# Shaping an antibody Fv against dihydrofolate reductase type 2

Target, *Escherichia coli* dihydrofolate reductase type 2: MDQHNNGVSTLVAGQFALPSHATFGLGDRVRKKSGAAWQGQVVGWYCTKLTPEGYAVESESHPGSVQIYPVAALERVA

Starting antibody Fv: VH: EVQLVESGGGLVQPGRSLRLSCTASGFTFSDYIMDWVRQAPGKGLEWVAEIDKKSIDYHTEYAESVKGRFTISRDDSKSIVYLQMNSLRTEDTALYYCTRAKSDTSGDYAAFWFDVWGKGTTVTVSS VL: DIQMTQSPSSVSASVGDRVTITCRASQSIGNNLNWYQQKPGKAPKLLIYKASTLQSGVPSRFSGSGSGTDFTLTISSLQPEDFASYFCQQNYPSSVTFGGGTKVEME

Here is the predicted structure of the unmutated complex.
Amino acid sequence: MDQHNNGVSTLVAGQFALPSHATFGLGDRVRKKSGAAWQGQVVGWYCTKLTPEGYAVESESHPGSVQIYPVAALERVA
Amino acid sequence: EVQLVESGGGLVQPGRSLRLSCTASGFTFSDYIMDWVRQAPGKGLEWVAEIDKKSIDYHTEYAESVKGRFTISRDDSKSIVYLQMNSLRTEDTALYYCTRAKSDTSGDYAAFWFDVWGKGTTVTVSS
Amino acid sequence: DIQMTQSPSSVSASVGDRVTITCRASQSIGNNLNWYQQKPGKAPKLLIYKASTLQSGVPSRFSGSGSGTDFTLTISSLQPEDFASYFCQQNYPSSVTFGGGTKVEME
Repeated sequence: MDQHNNGVSTLVAGQFALPSHATFGLGDRVRKKSGAAWQGQVVGWYCTKLTPEGYAVESESHPGSVQIYPVAALERVA
Repeated sequence: EVQLVESGGGLVQPGRSLRLSCTASGFTFSDYIMDWVRQAPGKGLEWVAEIDKKSIDYHTEYAESVKGRFTISRDDSKSIVYLQMNSLRTEDTALYYCTRAKSDTSGDYAAFWFDVWGKGTTVTVSS
Repeated sequence: DIQMTQSPSSVSASVGDRVTITCRASQSIGNNLNWYQQKPGKAPKLLIYKASTLQSGVPSRFSGSGSGTDFTLTISSLQPEDFASYFCQQNYPSSVTFGGGTKVEME
């Protein structure tokens, strides 16, 4: 985490608070590593028992359109 | 020889279910993204669904028109991709192609294309 | 939403003609545009990916150009086997969509 508190609670989606160290932060520009494209900014986080680290990504070309992805599906855009 | 062979199409009534299969051969199936693309009679092409590799947690994507009704899955040990189609509608009538996809993430944008297509299997949804 | 406008919808041509087909995106998609050929009763076949890269086994009379919003497929000298429909396809930034297609038919 670039700061101890990235302005976000560790509470997500009714599960336990994981991870304590996020791979991506709010506002980070990310894209899908492969497959049907999605690219934009991280606007939220989630975790479930099957997805311990996931992110909500708002499309940079379609503001207001948000999709969720497991961390393994995403990479940071330089 | 790289091949994709679809099966499981047929005539079904609206509201019923059908499962399509696509058997892959001639390549390392587990290394590739797999998609379904459909073509209604006399119409253009419509992307339907996608399933990624194990290293991407088998992440799936769906066209809005099928989300919640269709489920894509794969069995890497058998080199098969499936499309489970529930609550079928007349507008789902089409020739369904299995496709192999490739990506290139080396540029500013992730590029993505379908380099291998099967011959398709026909699904007709009619009373 | 990215709108893909493919033109013309059909073209009548003779063997030996130069044929040009265009696709326009409603916003920039970089070079993330692919071209497919579909003959009647057959599956689509990849011709060109990333706007201008020729797929292995595709004859050199096919070429692609363009970036951003405007893309062109060119057949430099039409052959009898090139009478077919052609589709562009994009995958950026939010979904996979195909152009409406261009039918190349014998004059």

The target site includes basic strand residues R31 and K32, the loop from K33 to W38, and Q39. It also spans S59 to H62, Q67 to P70, helical A72 and A73, and E75.

Antibody residues are marked VH or VL, unmarked residues are the target's, and numbering is sequential along each chain. All structures and binding changes here are computed by a model, not measured. Each design modifies the parent sequence, the best so far.

## 1. VH I56E

Q: The starting antibody has no reliable predicted placement on the target. What does VH I56E in CDR-H2 do?

A: Predicted binding stays equally poor, with no trustworthy contacts to interpret. The parent sequence stands.

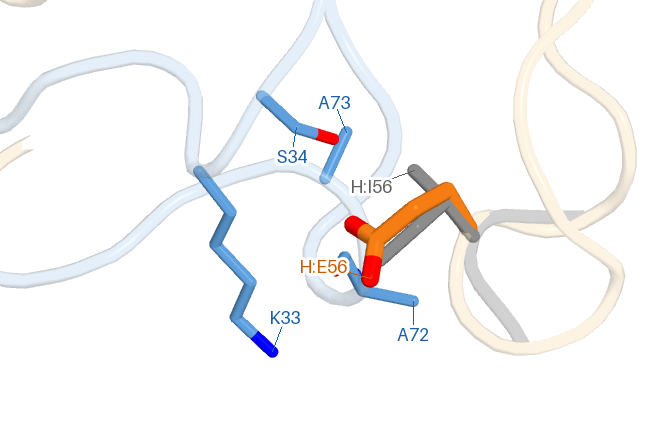
VH I56E (old side chain gray, new orange) is shown with target K33, S34, A72 and A73 (blue). The close-ups each come from a single predicted structure, whose polar contacts are dashed; the text goes by what most predictions agree on, which may be fewer bonds.

## 2. VH A110Y + VH F112L

Q: What about VH A110Y + VH F112L in CDR-H3, where contacts are likewise unknown?

A: The model rates it just as poorly and still cannot place it. Neither replacement is kept.

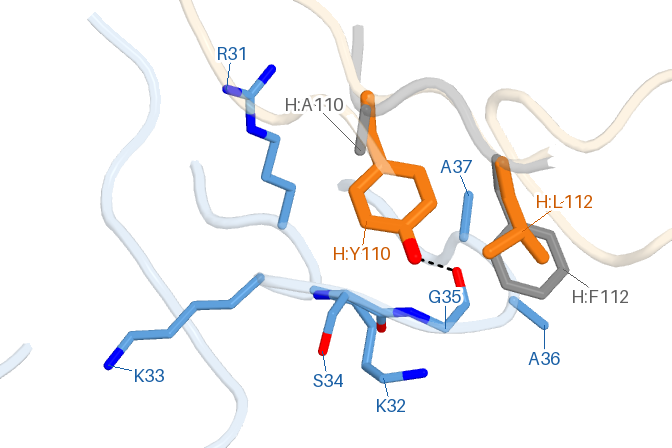
VH A110Y + VH F112L appear with target R31 through A37.

## 3. VH I33T

Q: VH I33 in CDR-H1 has no established partners either. How does VH I33T fare?

A: It brings a predicted gain and is kept. The antibody now settles into position, with VH T33 grazing S34 and G35. A smaller, polar side chain may suit this loop better than isoleucine.

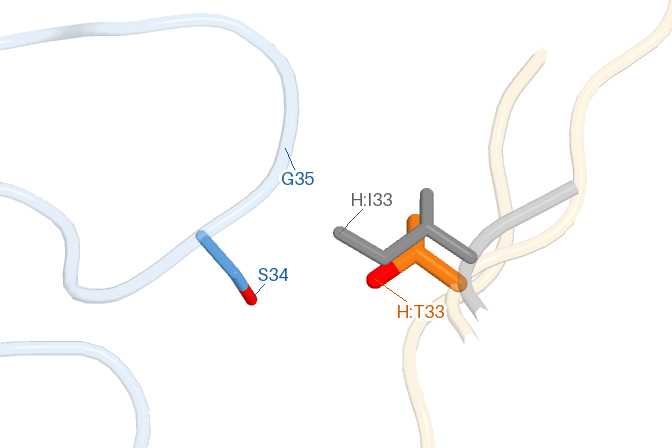
VH I33T is shown with target S34 and G35.

## 4. VH T33D

Q: What if VH T33D puts a charge where threonine grazes S34 and G35?

A: The antibody is less likely to bind, by the model, so threonine stays. Its placement becomes uncertain again, leaving no contacts to explain why.

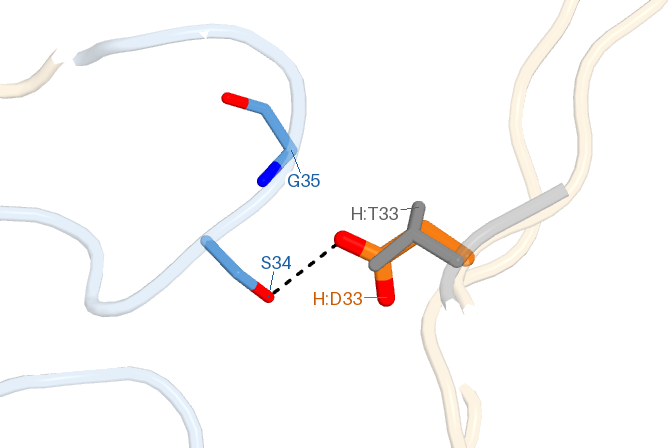
VH T33D appears with target S34 and G35.

## 5. VL P93D

Q: VL P93 in CDR-L3 rests against S61 and H62. What follows from VL P93D?

A: A slight predicted gain follows, and it is carried forward. Aspartate lies against W38 and H62 and hydrogen bonds to S59 and H62. Proline's side chain cannot make such bonds, which may explain the edge, though VL Y92 loses its contacts with A37 and E60.

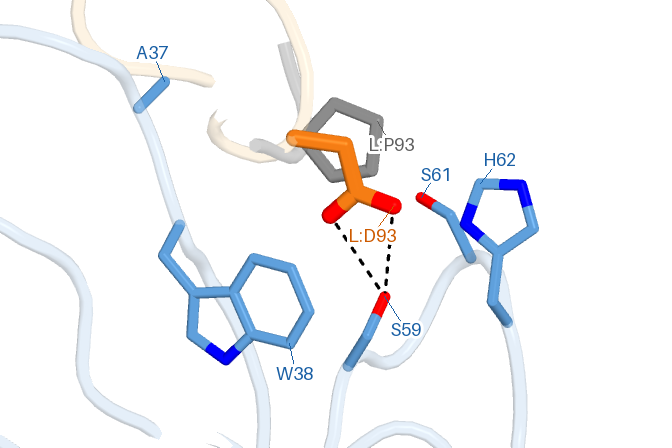
VL P93D is shown with target W38, S59, S61 and H62.

## 6. VL S94I

Q: Neighboring VL S94 touches W38 and bonds backbone to backbone with A37. What does VL S94I do?

A: Predicted binding hardly moves, and serine stays. Isoleucine trades both contacts for one with H62. New contacts elsewhere, including a hydrogen bond from VH Y109 to S61, may compensate.

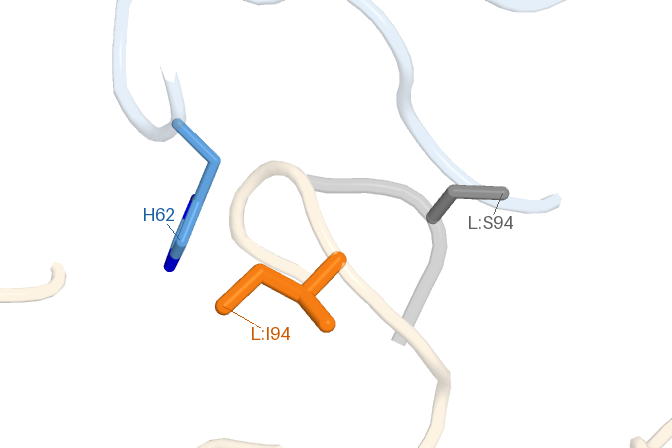
VL S94I appears with target H62, the old binder superimposed on the new pose.

## 7. VH G107Q

Q: In CDR-H3, the VH G107 backbone hydrogen bonds to R31. Does VH G107Q matter?

A: The model sees little difference, so glycine remains. The bond survives, as it needs no side chain. VH D108 gains a salt bridge to R29 but approaches negatively charged E60, effects that may cancel.

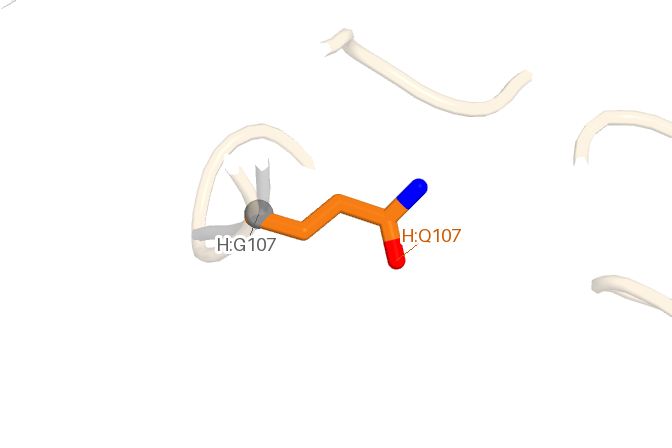
VH G107Q is shown with no target residue close enough to draw.

## 8. VH D108Q

Q: VH D108 bonds to Q39 through its backbone. How does VH D108Q compare?

A: It is about as likely to bind, by the model, and is not adopted. The backbone now bonds to both Q39 and R31, suggesting that this position works mainly through its main chain.

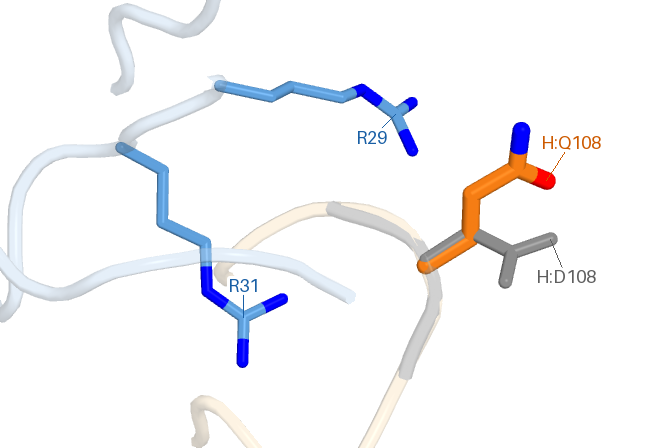
VH D108Q appears with target R29 and R31.

## 9. VH T33I + VL D93Q

Q: VH T33 skims S34 and G35, while VL D93 touches W38 and bonds to S59 and H62. What comes of VH T33I + VL D93Q?

A: The pair gives a predicted loss and is dropped. No dependable placement remains. Restoring isoleucine plausibly undoes design 3, but the two effects cannot be separated.

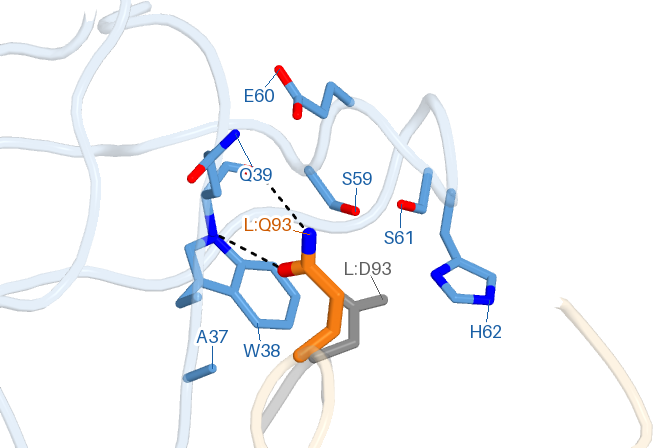
VL D93Q is shown with target W38, S59 and H62.

## 10. VL S94E

Q: VL S94 still meets W38 and the A37 backbone. What happens with VL S94E?

A: Binding becomes less likely, by the model, so serine is retained. Glutamate keeps both contacts, touches A36 and bonds to Y69. However, VL Q27 loses its bond to H62 and VH I56 leaves K33. Partly burying a charge may cost more than the new bond repays, a cost isoleucine avoids.

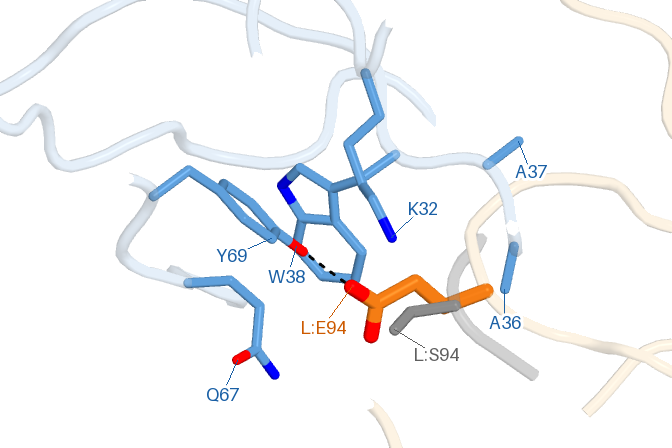
VL S94E appears with target A36, A37, W38 and Y69.

## 11. VH S103H + VL Q27H

Q: VH S103 in CDR-H3 touches S34 and bonds to the G35 backbone, and VL Q27 in CDR-L1 bonds to H62. What does VH S103H + VL Q27H yield?

A: It yields a predicted loss, and neither is kept. VH H103 preserves serine's contacts, but VL H27 only brushes H62. Crowding at the loop or the missing bond could be responsible.

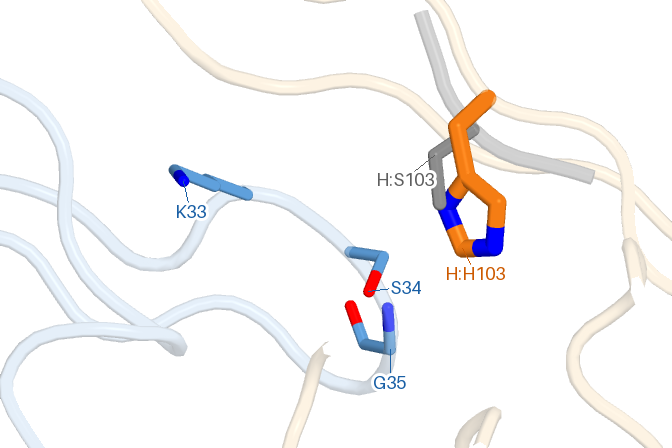
VH S103H is shown with target K33, S34 and G35.

## 12. VH A110V

Q: VH A110 lies just within reach of R31, K32 and A37. How does VH A110V fare?

A: The model finds it less likely to bind, and alanine stays. Valine presses against R31, while VH T105 loses contact with K33 and E75. A branched, nonpolar group may fit awkwardly here and displace part of CDR-H3.

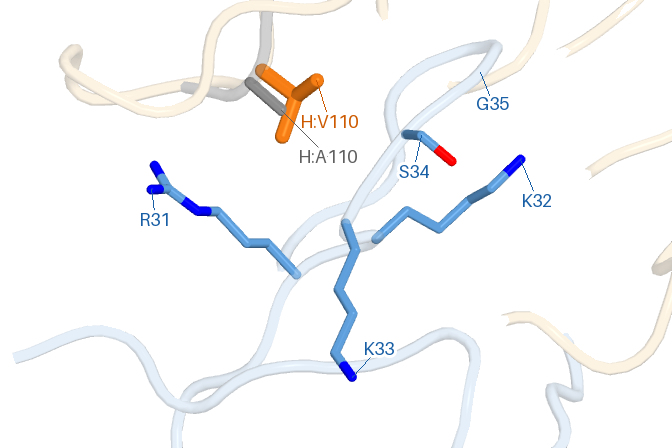
VH A110V appears with target R31 through G35.

## 13. VH I56E + VH A110Q

Q: VH I56 sits against K33, A72 and A73, and VH A110 skims R31, K32 and A37. What about VH I56E + VH A110Q?

A: This is a predicted gain, and both enter the parent sequence. VH Q110 hydrogen bonds to the backbones of S34, G35 and A37, which alanine and valine side chains cannot do. VH E56 stays against A73 and K33, whose charge may suit it. The glutamine bonds are a plausible cause, but neither replacement is tested alone in this parent sequence.

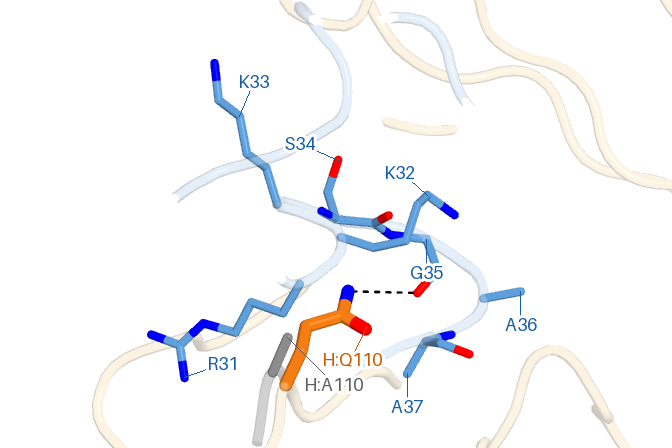
VH A110Q is shown with target R31 through A37.

## 14. VH T33D + VL Q27Y

Q: VH T33 lightly touches S34 and G35, and VL Q27 rests on and bonds to H62. What does VH T33D + VL Q27Y do?

A: The antibody is more likely to bind, by the model, and both are kept. VH D33 hydrogen bonds to S34 and the G35 backbone, while VL Y27 only grazes S61. The salt bridge to K32 passes from VH E61 to VH D52.

Aspartate gives a predicted loss in design 4, so the intervening replacements may now hold it where it can bond. The tyrosine's share is unknown.

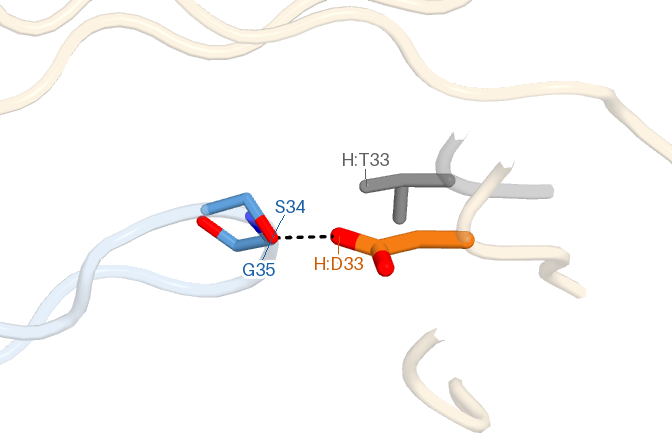
VH T33D appears with target S34 and G35.

## 15. VH D108P

Q: VH D108 still makes its backbone bond to Q39. What is the effect of VH D108P?

A: Predicted binding is essentially level, so aspartate remains. The bond persists even with proline, which has no backbone NH, suggesting that the carbonyl does the work.

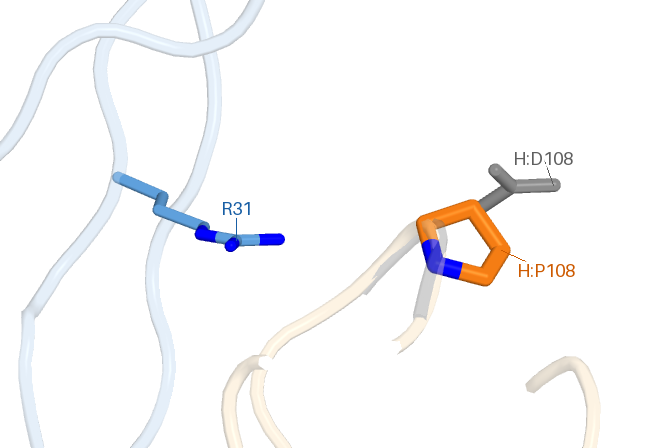
VH D108P is shown with target R31.

## 16. VH A101G

Q: VH A101 in CDR-H3 makes no steady contact with the target. Does VH A101G change anything?

A: It gives a predicted gain and is kept. Glycine has no steady partner either, and VH E61 loses a bond to Y69, so contacts do not explain the result. Added backbone freedom might help CDR-H3 settle.

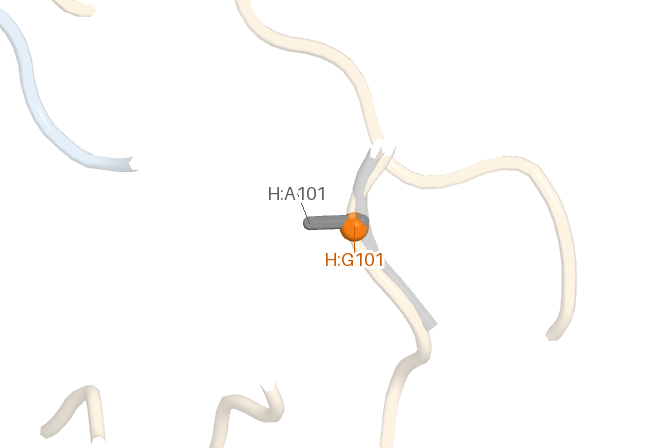
VH A101G appears with no target residue near enough to be drawn.

## The best design and what the target favors

Design 16 is the best overall and, by the model, far more likely to bind than the start, with a confidently predicted interface. It carries VH I33D + VH I56E + VH A101G + VH A110Q + VL Q27Y + VL P93D.

Final sequence: VH: EVQLVESGGGLVQPGRSLRLSCTASGFTFSDYDMDWVRQAPGKGLEWVAEIDKKSEDYHTEYAESVKGRFTISRDDSKSIVYLQMNSLRTEDTALYYCTRGKSDTSGDYQAFWFDVWGKGTTVTVSS VL: DIQMTQSPSSVSASVGDRVTITCRASYSIGNNLNWYQQKPGKAPKLLIYKASTLQSGVPSRFSGSGSGTDFTLTISSLQPEDFASYFCQQNYDSSVTFGGGTKVEME

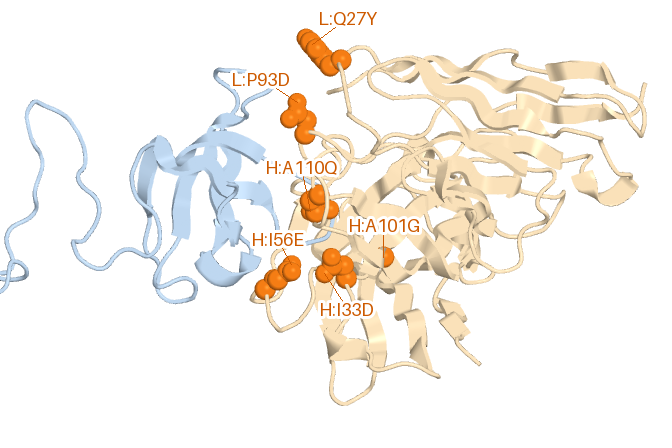
The final complex shows the target in pale blue and the binder in pale orange, with side chains changed from the start as orange spheres.

The predictions favor polar groups that hydrogen bond to the S34 to A37 loop, especially its backbone. These come from short side chains at VH D33, VH S103 and VL N91, and longer ones at VH E50 and VH Q110. At VH 33, threonine helps early, whereas aspartate is favored only alongside other replacements.

Around this core, the predictions favor acidic residues: VH D52 pairs with K32, VH E56 lies against K33, and VL D93 bonds to S59 and H62. Rings cover the edges, with VH H59 on Y69 and P70 and VL Y27 on H62. VH 107 and VH 108 bond through their backbones and tolerate the side chains tried, while VH 101 does better as glycine.

The predictions argue against branched, nonpolar residues at VH 33 and VH 110, glutamate at VL 94, and histidines placed together at VH 103 and VL 27.